User: The feature of this target site that catches my eye is a tryptophan in a strand, which the starting antibody covers from its light chain. The target is [Ribosomal protein bS18]-alanine N-acetyltransferase from Proteinivorax: MGQYTITPMEDRHISAVVDIEKAVFPNPWSRDAFEKEINENHLANYFVVLHNQKPIGFIGGWFILDECHITNVAVLPSYRRKGLAKKMIAALLELCRAKGVSSVTLEVRASNKGAQKLYKGAGFEVMGVRKAYYTDNNEDALLMWLTEL
The starting heavy-chain and light-chain variable domains are: VH: EVQLQESGPSLVKPSQTLSLTCSVTGDSITNNLWSWIRKFPGNKLEYMGYIVFGENNNYHPSLKSRISITRDTSKNQYYLQLNSVTTEDTATYYCARAYYDYWGQGTSVTVSS VL: DIVLTQSPATLSVTPGDSVSLSCRASQSVGKLLHWYQQKSHESPRLLIKYASTRMSGIPSRFSGSGSGTDFTLSINSVETEDFGMYFCQQSIFPPYTFGGGTKLEIK

In silico complex, binder last:
Amino acid sequence: MGQYTITPMEDRHISAVVDIEKAVFPNPWSRDAFEKEINENHLANYFVVLHNQKPIGFIGGWFILDECHITNVAVLPSYRRKGLAKKMIAALLELCRAKGVSSVTLEVRASNKGAQKLYKGAGFEVMGVRKAYYTDNNEDALLMWLTEL
Amino acid sequence: EVQLQESGPSLVKPSQTLSLTCSVTGDSITNNLWSWIRKFPGNKLEYMGYIVFGENNNYHPSLKSRISITRDTSKNQYYLQLNSVTTEDTATYYCARAYYDYWGQGTSVTVSS
Amino acid sequence: DIVLTQSPATLSVTPGDSVSLSCRASQSVGKLLHWYQQKSHESPRLLIKYASTRMSGIPSRFSGSGSGTDFTLSINSVETEDFGMYFCQQSIFPPYTFGGGTKLEIK
């Protein structure tokens, strides 16, 4: 039986993270973008979830003063519905509390009802709609905030 | 302590490009979101835009066609370029960390022939 | 863009008076509404963040309240150093926008 662990993202994880990004998102970040994010972006805080030492999901966000702006949440399709995204969100929120972050925000596709439900369960609320935010299909984004962390 | 200081010309002719520099000490410009804000005669403030890691910029829609915010991390400076200025761009220009905690002194810019 | 409407445009008071300044948003901004003071020839100074959190070093006579679309900055017993401009600002949707300001002046 494999164990799931959540750990900070490191250089050794990036190849698998790029593969996850390509599998999950229509406009994936490049390998170079992840390398810069992990090694050069002082705002960035990223975690991977490992199964038998292999990354199968990740979460990240930018800490800007007392706010966190989530940039990515992804789990490989074959590992979904195991509560892993919820655990990654909890790990990021724990770090937010430790660093004095009081509010967290993200954008989510209006069609992505599963992710919306996940975020609502974590305490996020819809605060607005950004029209035609996603350029691939001109889909609206819901702007969600978790305040008073 | 974080300090921001604006510099650049105080007078620019119409149709030219306004170029301003913000010099930052006490924090690295790679660590935060960095903004330009201007105050018109009559005390009207306008949030012009910001730059954050990876040249991820956000601009006020009314300025989008003529504004550029860039940075030089080796000098710990970020810049405002505003193209095709008119007399309506006459204002005091501020640089600020994020949108609310540290502001520069401001620099007055007049657009006039 | 989110429009912030401040009222009144000018408020003339005697030191010692207590006042309330209004900021109304064209759509909900939650609690992501901030208040600034700008005195003549000075840069804006952040007084209150997130509707009600007073910044370190700001006198306790300043307080903020509200959420959603209606916000108030209250000053209990105005002092002579309080005269100047007051602006609200929202940070929920880029581009972030400011209100038109309220001038607090001596009567």
How does this antibody sit on the target, and how are edits to it judged?

Reply: That tryptophan is the target's Trp145, and in the model light-chain Leu32 and Ile92 pack on it. Light-chain Phe93 covers Gly128, Arg130 and Leu143 nearby. Light-chain Tyr50 and Lys49 meet the acidic pair Asp66 and Glu67, while the heavy chain lies over Trp62, Ile64, Leu65 and the Lys36 to His42 region. Nothing here was measured in a lab: the structures are computed, and each verdict comes from how a structure prediction model rates the interface. Residues are numbered straight along each chain, not by an antibody scheme.

User: The first step changes heavy-chain Leu33 to Gly, heavy-chain Tyr100 to Asp and light-chain Phe93 to Leu. Leu33 packs on the target's Ile64, and Tyr100 on Leu65. With respect to the target, is this variant predicted to improve on the best design so far?

Reply: No, it is predicted to be roughly equal, so the starting design stays. Gly33 hardly reaches Ile64, as expected with no side chain. Asp100 still packs on Leu65, and Leu93 keeps Gly128 and Leu143 but gives up Arg130. Losses and gains may offset each other, but the three edits can't be separated.

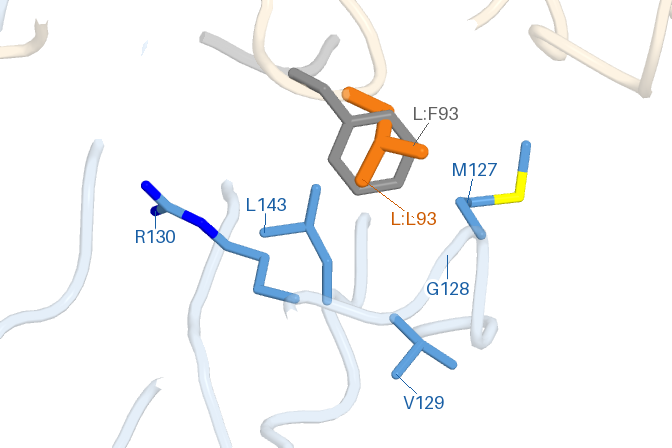
Light-chain Phe93 to Leu near target residues Met127, Gly128, Val129, Arg130 and Leu143, with the old side chain in gray, the new one in orange and the target in blue. Only one of the repeated predictions is pictured each time, with dashes for its possible hydrogen bonds; the text follows the consensus of the predictions, so the two can differ.

User: From that same start, heavy-chain Tyr99 becomes Trp, heavy-chain Tyr100 becomes Thr and light-chain Ser91 becomes Arg. Tyr99 and Ser91 only graze Glu67, while Tyr100 packs on Leu65. Is the combination deleterious to binding?

Reply: No; it is predicted to be advantageous, and it becomes the best design so far. Trp99 now packs on Ile64 and His69 and hydrogen-bonds to Glu67, and Arg91 forms a salt bridge with Glu67. Thr100 has no steady contact. A positive charge facing an acid is a likely part of the gain, though this step alone can't divide the credit.

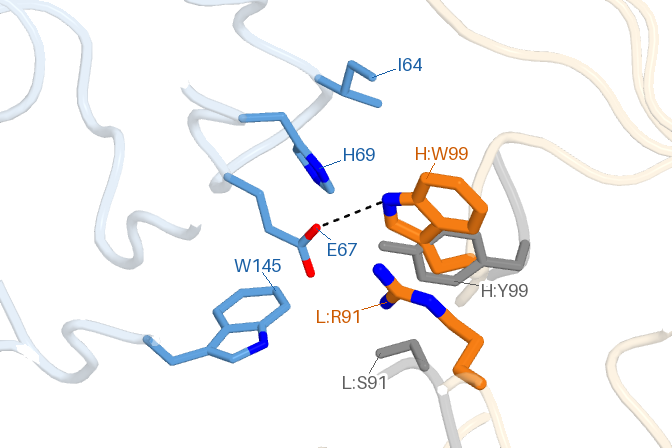
Heavy-chain Tyr99 to Trp and light-chain Ser91 to Arg, with target residues Ile64, Glu67, His69 and Trp145.

User: Now take heavy-chain Leu33 to Arg, heavy-chain Ala98 to Ile and light-chain Arg91 to Asp. Leu33 has only a light touch on Ile64, Ala98 packs on Leu65, and Arg91 holds its salt bridge. Can this variant out-bind the best design so far?

Reply: No, it is predicted to fall far short, and it is dropped. The model places none of the three new side chains reliably against the target, so there are no new contacts to interpret. Asp91 would put a negative charge where Arg91 had met Glu67, a probable source of repulsion, but the other two edits may share the blame.

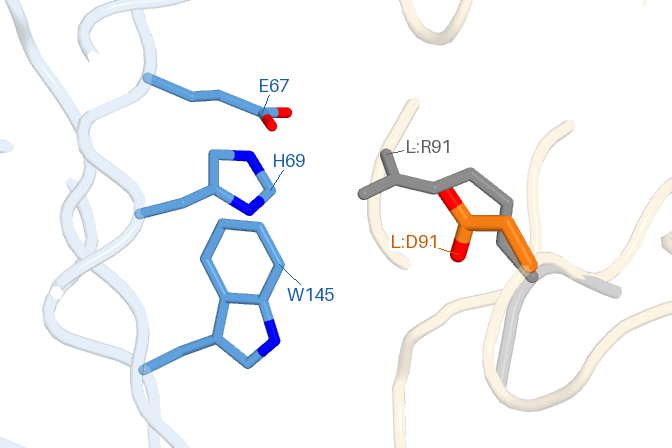
Light-chain Arg91 to Asp, laid onto the earlier design's pose, with target residues Glu67, His69 and Trp145.

User: Next is a single edit in the first light-chain loop, Leu32 to His. Leu32 packs on Leu143 and Trp145. Is it expected to increase the affinity of the antibody for the target?

Reply: No; a decrease is expected, and Leu32 stays. His32 still packs on Trp145 and adds Thr147, but loses Leu143. A more polar side chain probably suits this greasy patch less well, even though several neighboring residues pick up contacts.

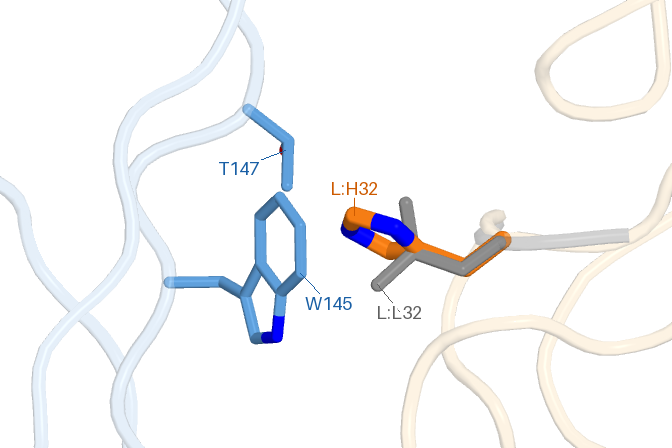
Light-chain Leu32 to His, with the old antibody laid onto the new pose, beside target residues Trp145 and Thr147.

User: What about heavy-chain Leu33 to Tyr with light-chain Ile92 to Phe and Phe93 to Ser? Ile92 packs on Gly128 and Leu143, and its backbone hydrogen-bonds to Arg130. Leu33 and Phe93 make only light contact. Is this predicted to be an improvement on the best design so far?

Reply: No, it is predicted to be a step backward, so the earlier design is kept. Tyr33 packs on Ile64, and Phe92 on Gly128, Arg130 and Leu143, yet Ser93 merely brushes Arg130, and heavy-chain Trp99 loses His69. Small, polar Ser93 offers little to a hydrophobic surface, but no single edit can be blamed.

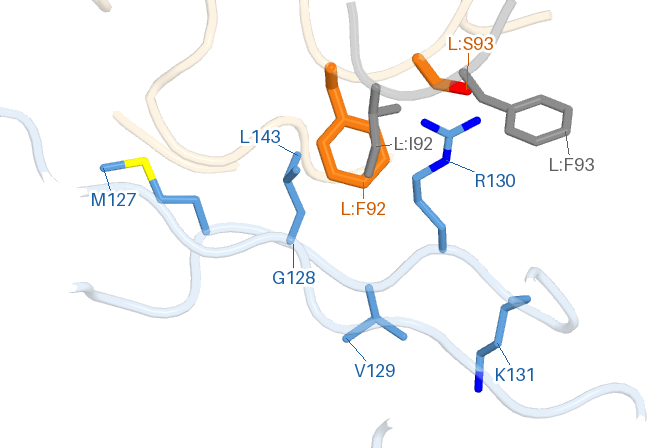
Light-chain Ile92 to Phe and Phe93 to Ser, with target residues Met127, Gly128, Val129, Arg130, Lys131 and Leu143.

User: Then light-chain Phe93 to Ile, alone. Phe93 lightly touches Arg130 and Lys131. Is the edit deleterious to binding?

Reply: No; it is predicted to be advantageous, and Ile93 is carried forward. It packs on Gly128 and Leu143, while neighboring Ile92 gains Met127 and Tyr50 regains contact with Asp66. A smaller hydrophobic side chain probably fits closer here than the bulky ring.

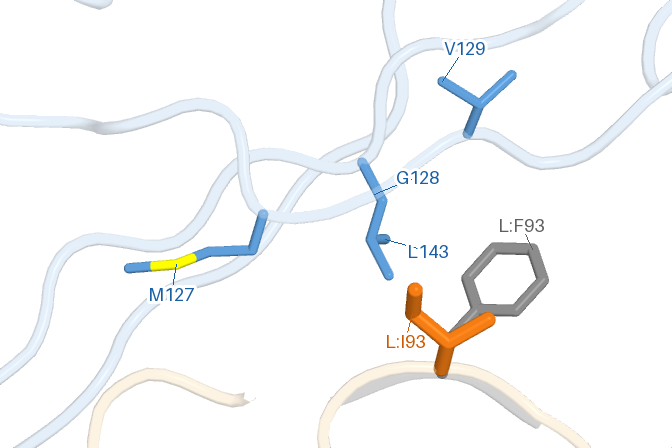
Light-chain Phe93 to Ile, with the old antibody laid onto the new pose, near target residues Met127, Gly128, Val129 and Leu143.

User: Light-chain Arg91 has its salt bridge with Glu67. Changed to Ala, by itself, can the variant out-bind the best design so far?

Reply: No, it is predicted to fall short, so Arg91 remains. Ala91 just grazes Trp145, and heavy-chain Trp99 loses its packing on Ile64. Tyr50 gains packing on Glu67, but that doesn't appear to make up for the missing charge.

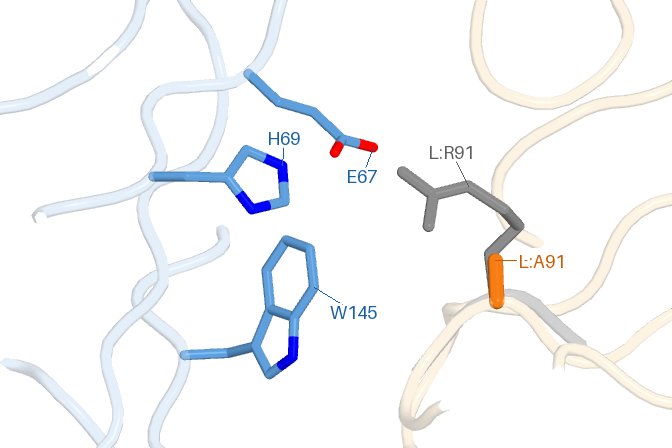
Light-chain Arg91 to Ala, with target residues Glu67, His69 and Trp145.

User: Three light-chain edits come together: Ser28 to Gly, Gly30 to Leu and Ile92 to Tyr. Ser28 and Gly30 skim Met127. Ile92 packs on Met127 and Trp145, with a backbone hydrogen bond to Trp145. Are they expected to increase affinity?

Reply: No; a large decrease is expected, and all three are discarded. The model gives no trustworthy placement for the new residues, so the contacts can't explain the fall. Added bulk from Leu30 and Tyr92 might crowd the site, but that remains a guess about a combined change.

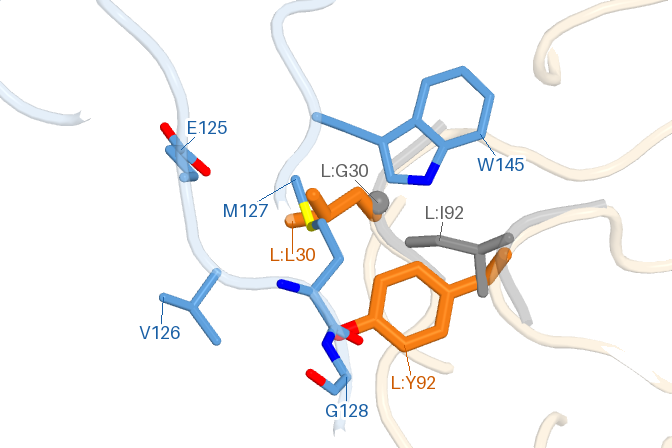
Light-chain Ile92 to Tyr and Gly30 to Leu, laid onto the earlier design's pose, with target residues Glu125, Val126, Met127, Gly128 and Trp145.

User: Suppose light-chain Ile92 alone becomes Glu, starting from that same packing on Met127 and Trp145. Is this predicted to be an improvement on the best design so far?

Reply: No, it is predicted to be a step backward, and Ile92 stays. Glu92 makes only glancing contacts from Met127 to Arg130 and at Leu143, the backbone hydrogen bond to Trp145 disappears, and Ile93 loses Leu143. A charged side chain is likely a poor match for this mostly hydrophobic pocket.

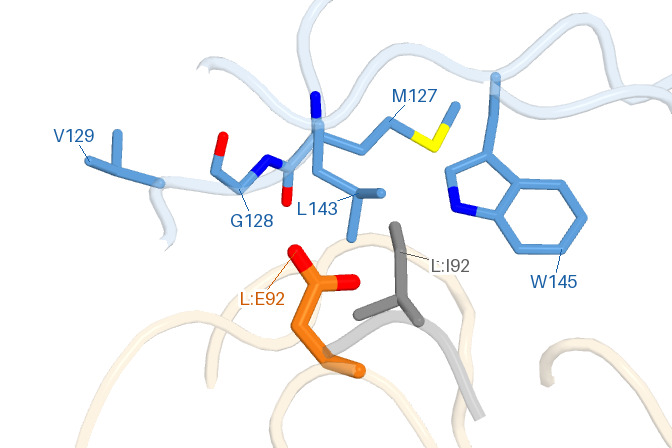
Light-chain Ile92 to Glu, with target residues Met127, Gly128, Val129, Leu143 and Trp145.

User: In the third heavy-chain loop, Asp101 lightly touches Leu65. Is changing it to Asn deleterious to binding?

Reply: Yes, it is predicted to be deleterious, so Asp101 is retained. Asn101 has no steady contact with the target. Tyr50 gains packing on Glu67, while Ile93 loses Leu143. The edit removes a negative charge, but contacts this slight don't really explain the result.

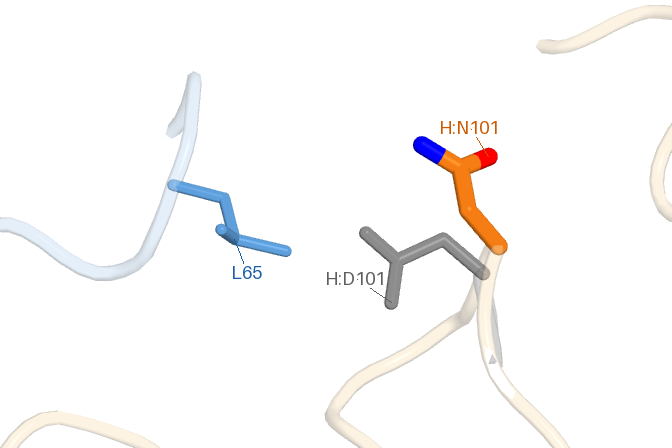
Heavy-chain Asp101 to Asn, with target residue Leu65.

User: Here heavy-chain Phe53 becomes Leu, light-chain Lys49 becomes Arg and light-chain Ile92 becomes Leu. Phe53 packs on Lys36, Glu40 and Asn41, Lys49 forms a salt bridge with Asp66, and Ile92 is as before. Can the variant out-bind the best design so far?

Reply: No, it is predicted to fall short, and none of the edits is kept. Leu53 holds only Glu40. Arg49 preserves the salt bridge, and Leu92 packs on Met127, Leu143 and Trp145 but without the backbone hydrogen bond. The smaller side chain at 53 may cost some coverage, though the three effects remain mixed.

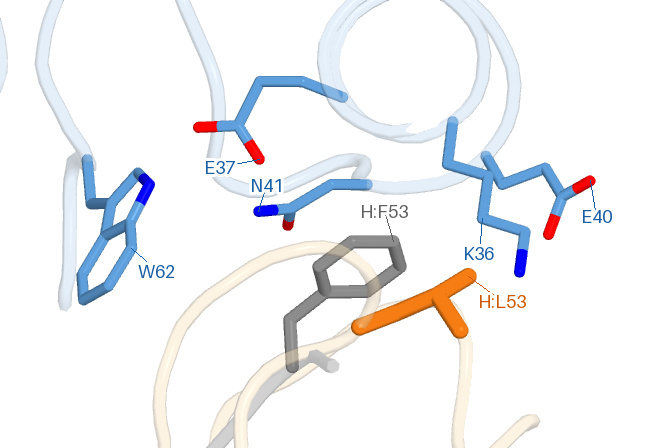
Heavy-chain Phe53 to Leu, with target residues Lys36, Glu37, Glu40, Asn41 and Trp62.

User: Heavy-chain Val52, in the second loop, packs on the target's Trp62. Is Val52 to Asp expected to increase affinity?

Reply: Yes, an increase is expected, and Asp52 joins the best design so far. It still packs on Trp62, now with help from Leu33, and Asn31 packs on His42. Some contacts go, including Ala98 on Leu65. No new polar partner for Asp52 appears, so the contacts don't fully explain why an acid does well here.

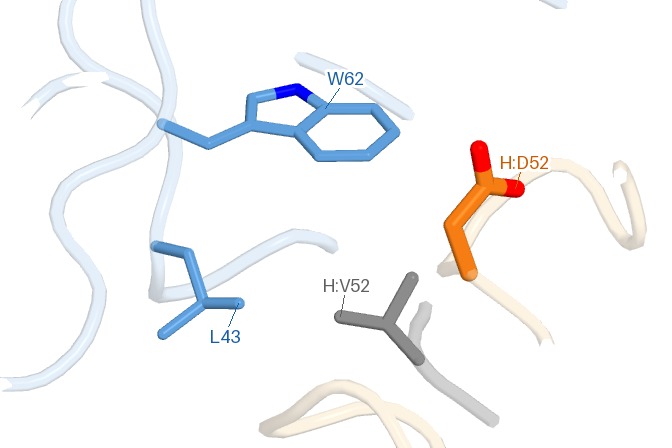
Heavy-chain Val52 to Asp, with target residues Leu43 and Trp62.

User: Now heavy-chain Leu33 to Asn and Asp52 to Ser, with light-chain Ile92 to Thr. Leu33 packs on Trp62 and Ile64, Asp52 on Trp62, and Ile92 on Met127 and Trp145. Is this predicted to be an improvement on the best design so far?

Reply: No, it is predicted to be a large step backward, and it is set aside. Asn33 and Ser52 keep only faint contacts, Thr92 holds Met127 but loses Trp145, and Asn31 lets go of His42. Smaller or more polar side chains probably give up hydrophobic cover, but the edits can't be told apart.

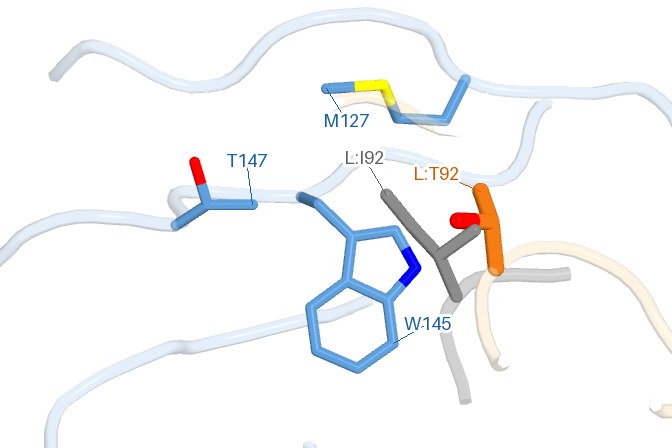
Light-chain Ile92 to Thr, with target residues Met127, Trp145 and Thr147.

User: Heavy-chain Trp99 packs on Ile64, Leu65, Glu67 and His69, and hydrogen-bonds to Glu67. Is changing it alone to Tyr deleterious to binding?

Reply: Yes, it is predicted to be strongly deleterious, so Trp99 stays. Tyr99 only skims Glu67 and His69, the whole pose shifts, and Asn31 loses His42. The smaller ring probably can't cover as much surface, which also fits the arrival of Trp99 in an earlier gain.

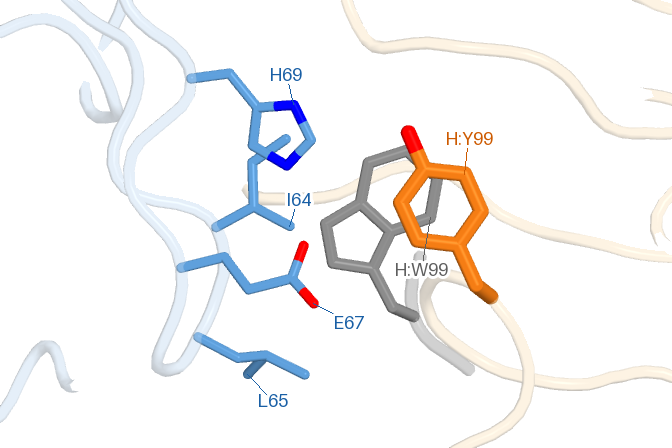
Heavy-chain Trp99 to Tyr, with target residues Ile64, Leu65, Glu67 and His69.

User: And light-chain Tyr50 to Trp? Tyr50 packs on Leu65, Asp66 and Glu67, and hydrogen-bonds to Glu67. Can that variant out-bind the best design so far?

Reply: No, it is predicted to fall far short, and Tyr50 is kept. The pose shifts, and Trp50 packs instead on Ser103, Met127, Trp145 and Thr147, leaving the acidic pair. The larger, less polar ring seems to favor the hydrophobic side, at the expense of the original arrangement.

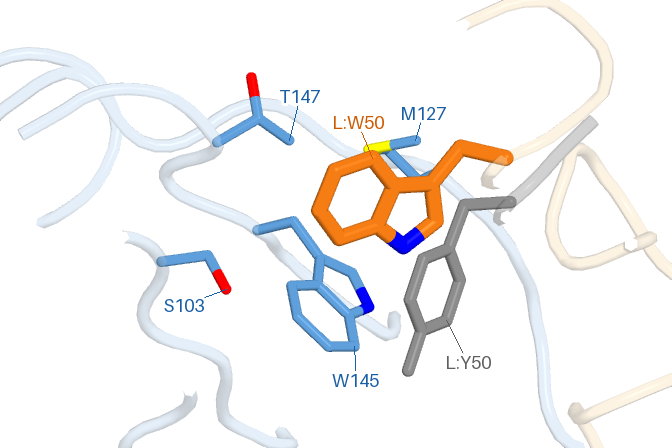
Light-chain Tyr50 to Trp, with the old antibody laid onto the new pose, near target residues Ser103, Met127, Trp145 and Thr147.

User: Which design stands at the end?

Reply: The one carrying heavy-chain Trp99, Thr100 and Asp52 with light-chain Arg91 and Ile93. It is predicted to be far better than the start, with a confidently modelled interface, though whether it really binds is unknown. Its sequences are: VH: EVQLQESGPSLVKPSQTLSLTCSVTGDSITNNLWSWIRKFPGNKLEYMGYIDFGENNNYHPSLKSRISITRDTSKNQYYLQLNSVTTEDTATYYCARAWTDYWGQGTSVTVSS VL: DIVLTQSPATLSVTPGDSVSLSCRASQSVGKLLHWYQQKSHESPRLLIKYASTRMSGIPSRFSGSGSGTDFTLSINSVETEDFGMYFCQQRIIPPYTFGGGTKLEIK

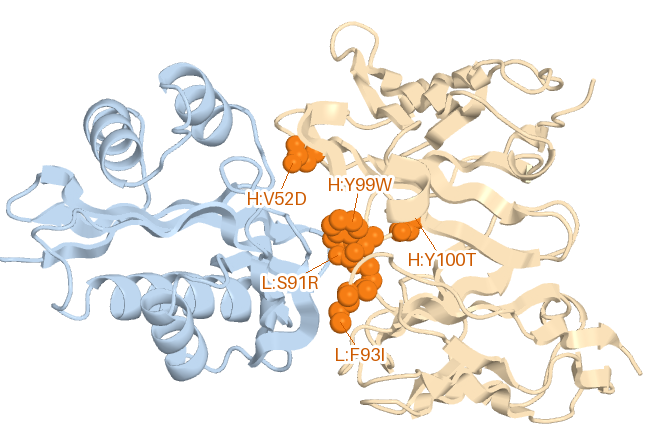
The whole final complex, with the target in pale blue, the antibody in pale orange and the side chains that differ from the start as orange spheres.

User: So what does this target want from a binder?

Reply: The predictions favor three things. First, meet Glu67 with a positive charge and a broad aromatic: light-chain Arg91 and heavy-chain Trp99 each lose ground when changed alone, to Ala and Tyr. Light-chain Tyr50 belongs beside them, since even Trp is predicted to cost a lot.

Second, keep the surface around Met127, Leu143 and Trp145 covered by modest hydrophobic side chains: light-chain Leu32, Ile92 and Ile93. His at 32 and Glu at 92 fare worse alone. Phe, Tyr, Leu and Thr at 92 also appear only in losing designs, but always with other edits.

Third, on the heavy chain, Asp52 beside Trp62 is favored over Val, for reasons the contacts leave open, and Asp101 over Asn. Leu33 and Phe53 look worth keeping for their hydrophobic cover, but neither has been tested alone. What to avoid is an acid facing Glu67, a charge in the hydrophobic patch, or an aromatic swap that moves the whole pose.